# Designing a nanobody against a GIY-YIG domain-containing protein

The target was a GIY-YIG domain-containing protein from Candidatus Nitrosotenuis uzonensis.

Target sequence, possibly one domain of the protein: MSTELAWSDWLDFSQEQISMVPESSGVYMMHAAMKILYIGGSSNIKGSVSELASKECTCNAKRFKYAKTADYKQEAGRLIQEYKQKHGGSMPICM

Starting nanobody, numbered sequentially along the chain: EVQLVESGGGLVQAGGSLRLSCVASGISIGNYASAWYRQPPGNERDWVATIFGTITNYADSVKGRFTVSRDNAKNTLYLQMNSLEPEDTATYYCWDNQEDIWGQGTLVTVSS

This is the structural model for those sequences.
């Protein structure tokens, strides 16, 4: 059963805005150049978004957004599937 | 007006070292990712290294030889290049993610 996520605005991928991300469970997306680079879910979205600064593919991401949800595994899987359906079966480039 | 100005390029023998600087004005570097890119003659601009907070990331071709760093008091990004090879010859560009801006570049030529 589909649940509508309460997405944040697209936030700048900056230390200041990452510091405001909750340590809650949820899903997140990274983007640059009008493309989604990465889609994920975790029990600590602040920690996971912060960690993407240490990855070669995502460290130059432009923006990110997140949504709190207890169902982060299922929701991340659904978001990745939706992406693949729109992009000929391809994953986001940083996954 | 936001500007990034690179300096420190020049001619160096293979195996040598060079330190590049990038001075920012109109923004304060350190909150967003800052990076070095390079454009070899006749080629596309390639990513070299990124610093984001205290985290650094490097292209495989420069790992262990190049170090990116930042001095917030001087609003300056650095690239220390050691063990230079002829393949490192390129115009080096500074980039900062806040305004998605580039410097004018500084030429590095590594002779064999």
């Amino acid at each position: 059963m589909s649940t509508e996520l309460a997405w944040s605005d697209w936030l700048d991928f900056s230390q200041e805005q990452i510091s405001m991300v909750p340590e809650s469970s949820g899903v997140y997306m990274m983007h640059a150049a009008m493309k989604i680079l990465y889609i994920g879910g975790s029990s600590n979205i602040k920690g996971s978004v912060s960690e993407l600064a240490s990855k070669e593919c995502t460290c130059n991401a432009k923006r990110f957004k997140y949504a709190k949800t207890a169902d982060y595994k299922q929701e991340a899987g659904r978001l990745i599937q939706e992406y693949k359906q729109k992009h000929g079966g391809s994953m986001p480039i940083c996954m | 007006e936001v500007q990034l100005v690179e300096s420190g390029g020049g001619l160096v023998q293979a195996g040598g070292s060079l330190r590049l600087s990038c001075v920012a004005s109109g923004i304060s570097i350190g909150n967003y990712a800052s990076a070095w890119y390079r454009q070899p003659p006749g080629n596309e601009r390639d990513w070299v290294a990124t610093i984001f907070g205290t985290i650094t990331n490097y292209a495989d071709s420069v790992k262990g030889r190049f170090t990116v760093s930042r001095d917030n008091a001087k609003n300056t990004l650095y690239l220390q290049m050691n063990s230079l090879e002829p393949e490192d010859t390129a115009t080096y560009y500074c980039w900062d993610n806040q305004e998605d801006i580039w410097g004018q570049g500084t030429l590095v030529t590594v002779s064999s």

All structures and binding outcomes here came from computational prediction, and none was measured in an experiment.

## Mutant 1: F52L

F52L, in the nanobody's CDR2, was expected to reduce affinity sharply relative to the starting design, which served as the reference.

The F52 ring had rested against target F13, S14, Q15 and A53, bridging two stretches of the target chain. With leucine, the complex could not be modelled reliably. Leucine is also hydrophobic, but it is smaller and lacks a flat face, so it probably could not span the same surface. The change was dropped.

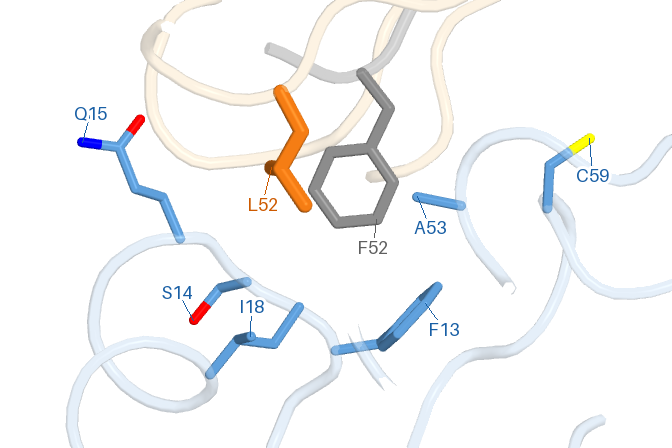
F52L near target F13, S14, Q15 and A53, with the old side chain in gray, the new one in orange and target residues in blue. These views use one predicted model apiece and draw its polar contacts as dashes; the text goes by what most predictions agree on, which may be fewer bonds.

## Mutant 2: Q98K

The CDR3 change Q98K was expected to enhance affinity, and this mutant became the reference.

Glutamine and lysine alike only grazed target K62, so local contacts did not explain the gain. Elsewhere, binder Y32 picked up contact with target F13, binder T50 met target S54, and binder F52 traded target F13 for S50. Binder Y37 and T50 both lost their hydrogen bonds to target N60. The interface may have settled a little differently, although the link to the lysine was unclear.

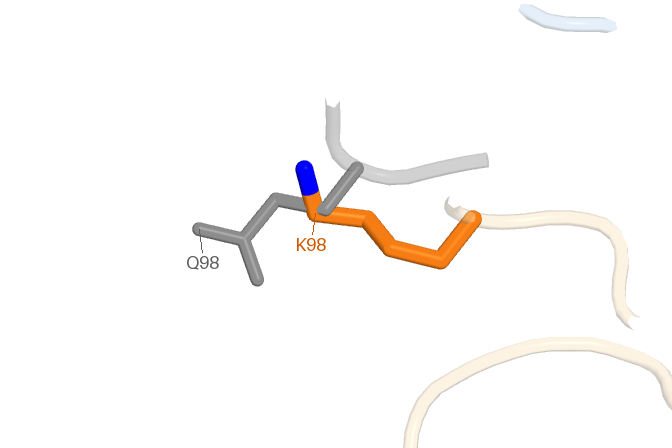
Q98K, with no target residue close enough to be drawn.

## Mutant 3: N97T

A large reduction in affinity was predicted for N97T, also in CDR3.

Binder N97 had formed hydrogen bonds to the backbone of target C59 and A61, while its own backbone bonded to target K62. The threonine mutant gave no dependable binding arrangement. An asparagine amide can both donate and accept hydrogen bonds, and the shorter, branched threonine probably could not reach the same partners. N97 was kept.

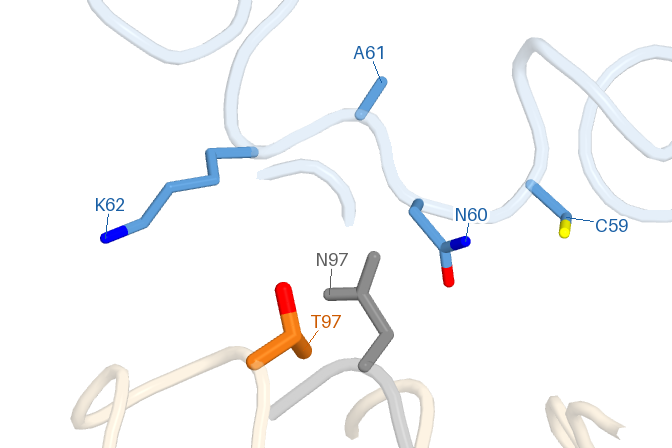
N97T beside target C59, N60, A61 and K62.

## Mutant 4: Y32Q

In CDR1, Y32Q was expected to reduce affinity and was not carried forward.

The tyrosine had hydrogen-bonded to target D12 and lain along the loop formed by D12, F13 and S14. Glutamine kept only the contact with S14. The shifts seen with Q98K were largely reversed, and binder G30 lost its backbone hydrogen bond to target Q15. Tyrosine probably suited this loop because its ring could cover the surface while its hydroxyl reached the aspartate.

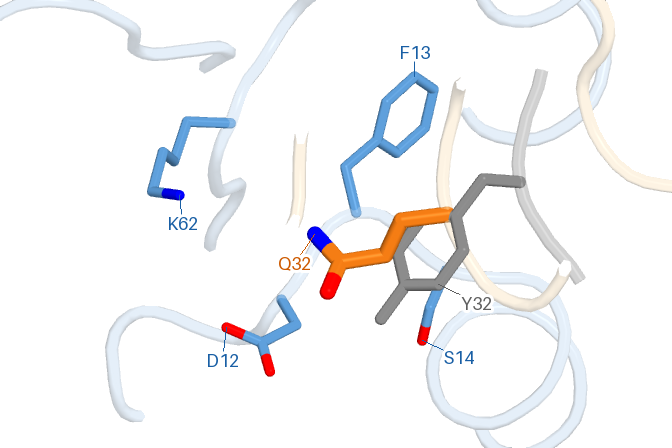
Y32Q next to target D12, F13 and S14.

## Mutant 5: N31S

N31S, one position earlier in CDR1, lowered the expected affinity.

Serine preserved the backbone-to-backbone hydrogen bond with target Q15, which needs no particular side chain. It lost the bonds that asparagine had made to the backbone of target Q15 and E16, presumably because it was too short. Binder G30 also let go of target Q15, and binder F52 of target S50. The reference kept N31.

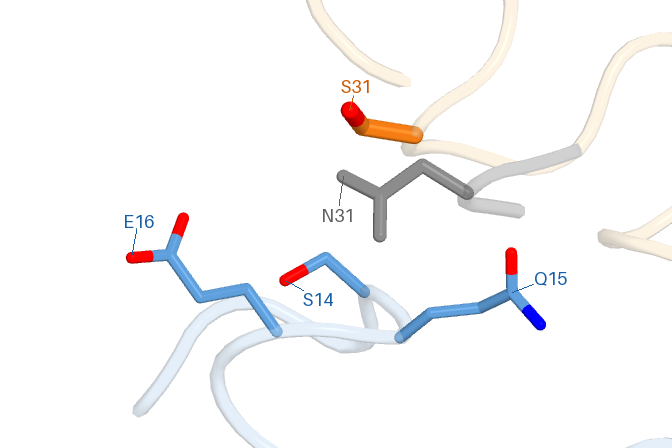
N31S alongside target S14, Q15 and E16.

## Mutant 6: W95N

With W95N in CDR3, affinity was expected to fall steeply.

The tryptophan had lain against target C59 and N60, and without it the prediction found no convincing placement for the nanobody. A small polar amide offers far less surface than an indole ring, so the change probably left this patch uncovered. It was rejected.

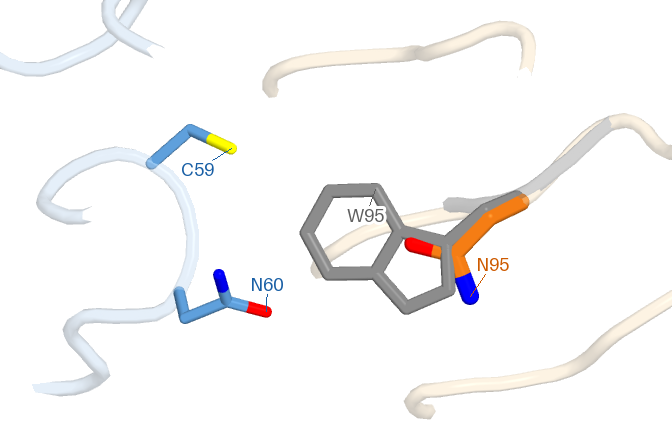
W95N near target C59 and N60, with the mutant laid onto the reference pose.

## Mutant 7: F52V

The CDR2 change F52V was expected to reduce affinity greatly, and the reference stood.

In the reference, F52 touched target S14, Q15, I18, S50, A53 and S54, placing it between two helices. Valine, like leucine before it, left the binding geometry uncertain. Together, these mutants suggested that hydrophobicity was not enough and that the site needed the size or shape of the ring.

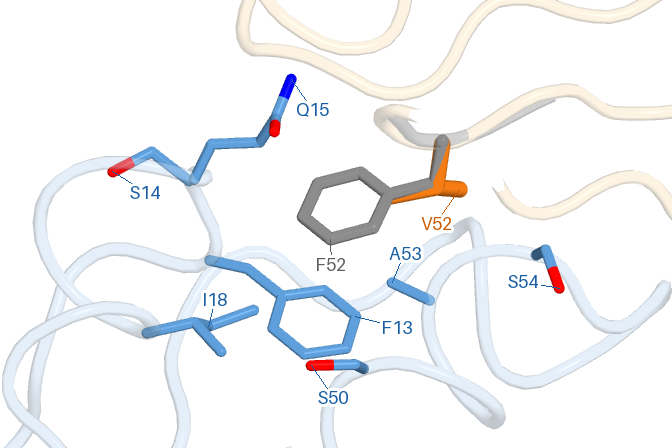
F52V among target S14, Q15, I18, S50, A53 and S54, with the mutant laid onto the reference pose.

## Mutant 8: G53W and I55Y

Two CDR2 changes, G53W and I55Y, were together expected to enhance affinity. Both entered the new reference.

Binder G53 had hardly reached target Q15, whereas tryptophan lay against Q15 and S19 on one target helix. At binder position 55, isoleucine had touched target S50, E51 and S54 on another helix, and tyrosine kept S50 and E51. Binder G30 lost its hydrogen bond to target Q15, and binder D100 its contact with target K62.

Both new rings carry a polar group, which may have suited these fairly polar helix faces. Because the changes came together, neither could be credited alone.

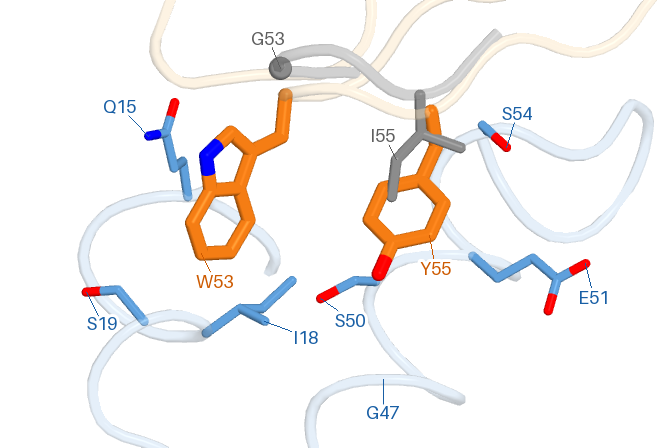
G53W and I55Y near target Q15, S19, S50, E51 and S54.

## Mutant 9: N31S, A33S and E99D

Combining N31S and A33S in CDR1 with E99D in CDR3 raised the expected affinity, so all three were carried forward into the reference.

Binder S31 again kept only the backbone bond to target Q15. At binder position 33, alanine had merely brushed target A53 and C59, but serine formed a hydrogen bond to the A53 backbone. Binder E99 had made no lasting contact, while D99 lightly touched target K62. Binder N97 also gained a further hydrogen bond to K62.

N31S alone had been unfavorable in an earlier reference. Its partners may have outweighed that cost, or the cost may have changed with the new CDR2.

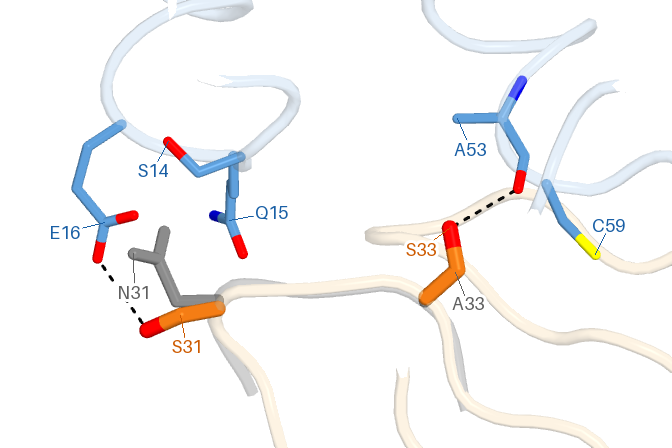
N31S and A33S near target Q15, E16, A53 and C59.

## Mutant 10: T50S, D99F and D100N

T50S in CDR2, with D99F and D100N in CDR3, was expected to reduce affinity substantially. None was retained.

Binder T50 had touched target S54 and C59, and serine, lacking the methyl group, kept only S54. Binder F99 found no stable partner, and N100 remained at the fringe of target K62. Binder N97 lost its recently gained bond to K62, although binder N57 made new contacts with target S54 and K55. Removing two negative charges near a lysine may have hurt, as may the lost contact with C59, but these effects could not be separated.

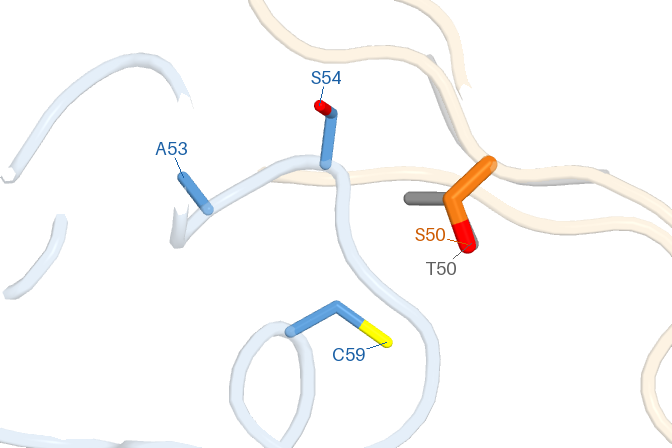
T50S beside target A53, S54 and C59.

## Mutant 11: S33A, Y55I and D99E

Affinity was expected to drop markedly when S33A, Y55I and D99E restored three of the starting residues.

Binder A33 could not form the hydrogen bond to the target A53 backbone. Binder I55 touched target S50 and S54 but not E51, and binder E99 lost the light contact with target K62. The result supported keeping S33, Y55 and D99 as a set, without showing which mattered most.

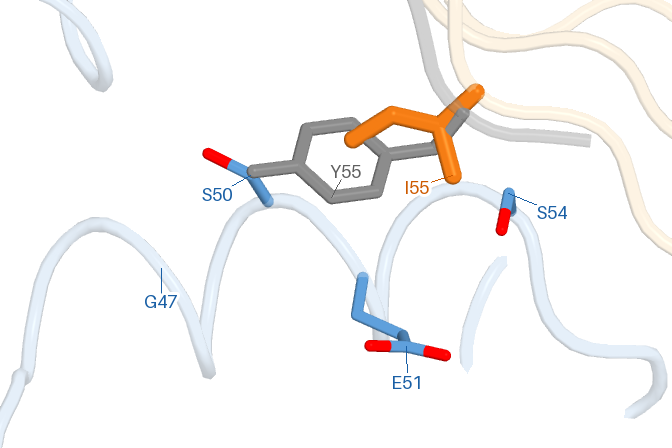
Y55I near target S50, E51 and S54.

## Mutant 12: T50E, W95N and N97E

The combination of T50E in CDR2 with W95N and N97E in CDR3 was expected to reduce affinity severely and was discarded.

No trustworthy complex emerged. All three original binder residues had engaged target C59, with T50 also reaching S54, W95 reaching N60, and N97 bonding to A61 and K62. W95N had already been very damaging alone, so this mutant said little about either glutamate.

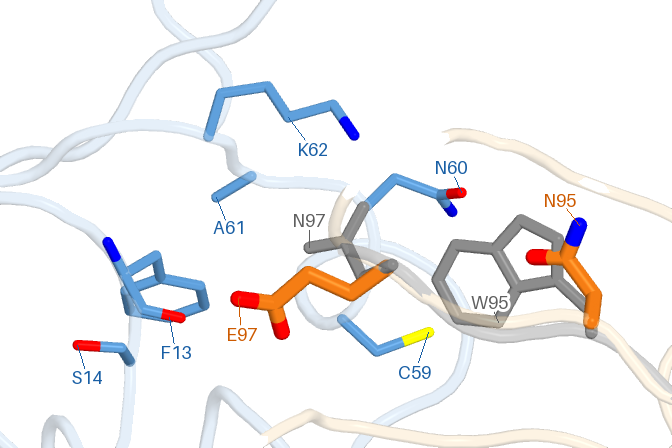
W95N and N97E near target C59, N60, A61 and K62, with the mutant laid onto the reference pose.

## Mutant 13: G30K, S31F and Y55D

For G30K and S31F in CDR1, together with Y55D in CDR2, the prediction was a large loss of affinity.

Binder G30 had sat at the edge of target Q15, S31 had bonded to its backbone, and Y55 had covered target S50 and E51. The mutant could not be positioned with any certainty. Bulky side chains may have crowded CDR1, and the aspartate may have been repelled by target E51. The reference was unchanged.

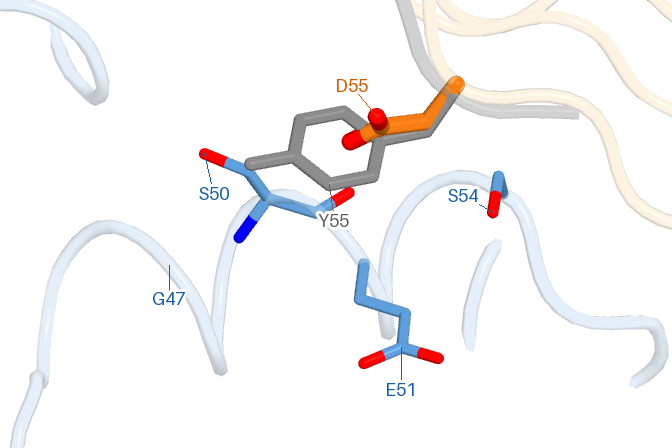
Y55D near target S50, E51 and S54, with the mutant laid onto the reference pose.

## Mutant 14: S31D

The single CDR1 change S31D was expected to reduce affinity.

Aspartate kept the backbone bond to target Q15 and added hydrogen bonds to target S14 and the backbone of Q15 and E16. However, it also brought a negative charge close to that of E16. Binder S33 exchanged its bond to target A53 for bonds to C59 and N60, and binder T50 bonded to N60 while leaving S54. Binder Y32 lost contact with target F13.

Repulsion or this rearrangement probably outweighed the added hydrogen bonds, and S31 was kept.

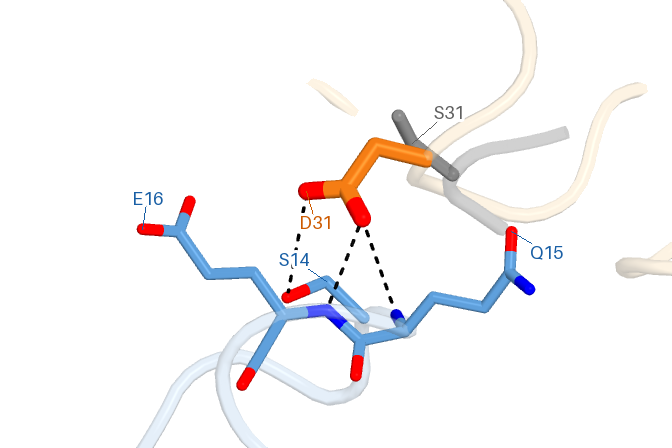
S31D alongside target S14, Q15 and E16.

## Mutant 15: S33A and Y55V

Pairing S33A in CDR1 with Y55V in CDR2 was expected to reduce affinity by a wide margin, and neither was adopted.

Binder A33 again gave up the hydrogen bond to target A53. Binder V55 touched target S54 in place of S50 and E51, and binder F52 also lost S50. Since D99 was still present, this mutant showed that the changes at positions 33 and 55 were enough for a large predicted loss, though it did not distinguish between them.

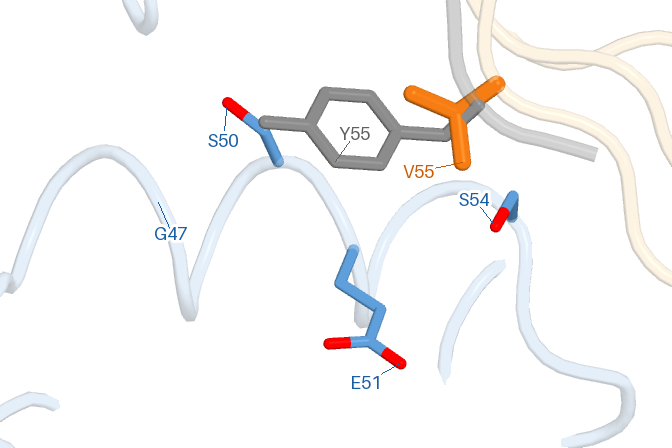
Y55V near target S50, E51 and S54.

## Mutant 16: N57R, W95V and N97G

A major reduction in affinity was expected from N57R in CDR2 combined with W95V and N97G in CDR3.

The model yielded no reliable arrangement of the two proteins. Binder N57 had hydrogen-bonded to target S54, while W95 and N97 had held the target stretch from C59 to K62. Losing both the indole and the N97 amide was a plausible cause, given the single changes at those positions, so the arginine could not be judged separately. The changes were dropped.

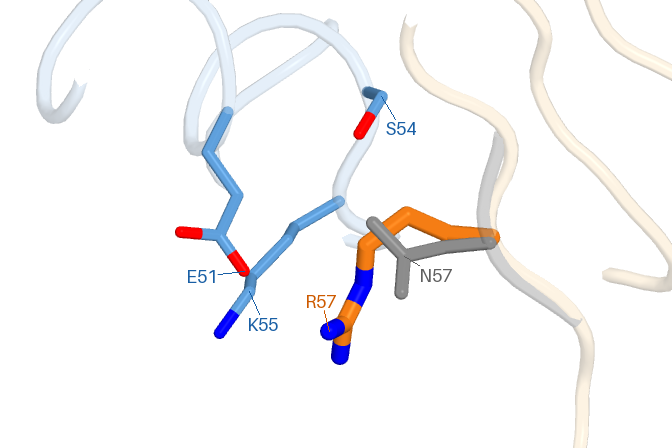
N57R near target E51, S54 and K55, with the mutant laid onto the reference pose.

## The final design

The best design was mutant 9, which carried N31S, A33S, G53W, I55Y, Q98K and E99D. It was expected to enhance affinity greatly over the starting nanobody, and its interface was predicted with confidence.

Final sequence: EVQLVESGGGLVQAGGSLRLSCVASGISIGSYSSAWYRQPPGNERDWVATIFWTYTNYADSVKGRFTVSRDNAKNTLYLQMNSLEPEDTATYYCWDNKDDIWGQGTLVTVSS

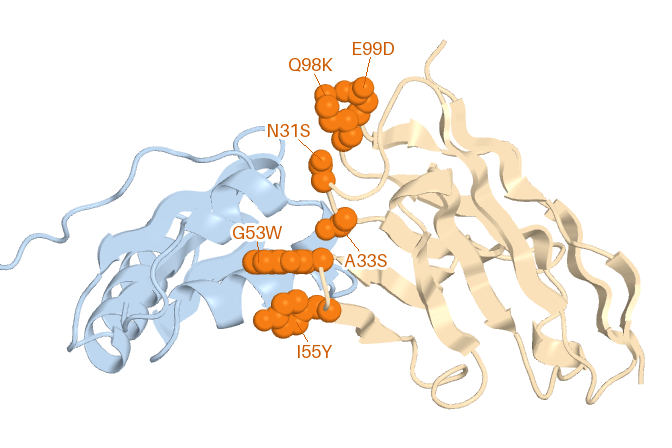
The whole final complex, with the target in pale blue, the binder in pale orange and the side chains that differ from the start as orange spheres.

## What the predictions favored for this target

The clearest preferences were for three binder residues. F52 supplied a ring between the helices bearing target Q15 and A53, W95 covered target C59 and N60, and the N97 amide bonded to the target backbone at C59 and A61. Binder Y32, with its ring and hydroxyl, was also preferred to glutamine along target D12 to S14.

Around this core, the predictions favored large aromatics at binder positions 53 and 55, facing target Q15 and S19 and target S50 and E51, respectively. They also favored a small hydrogen-bond donor at binder position 33 for the target A53 backbone. That evidence came from combined changes, as did the support for keeping T50, N57 and the acidic D99 and D100. Binder K98 helped for reasons the contacts did not reveal.

The predictions argued against smaller side chains at binder positions 52 and 95, against replacing N97, and against a negative charge at position 31 beside target E16. At that position, neutral asparagine or serine appeared in every reference, and the added hydrogen bonds of aspartate did not translate into higher expected affinity.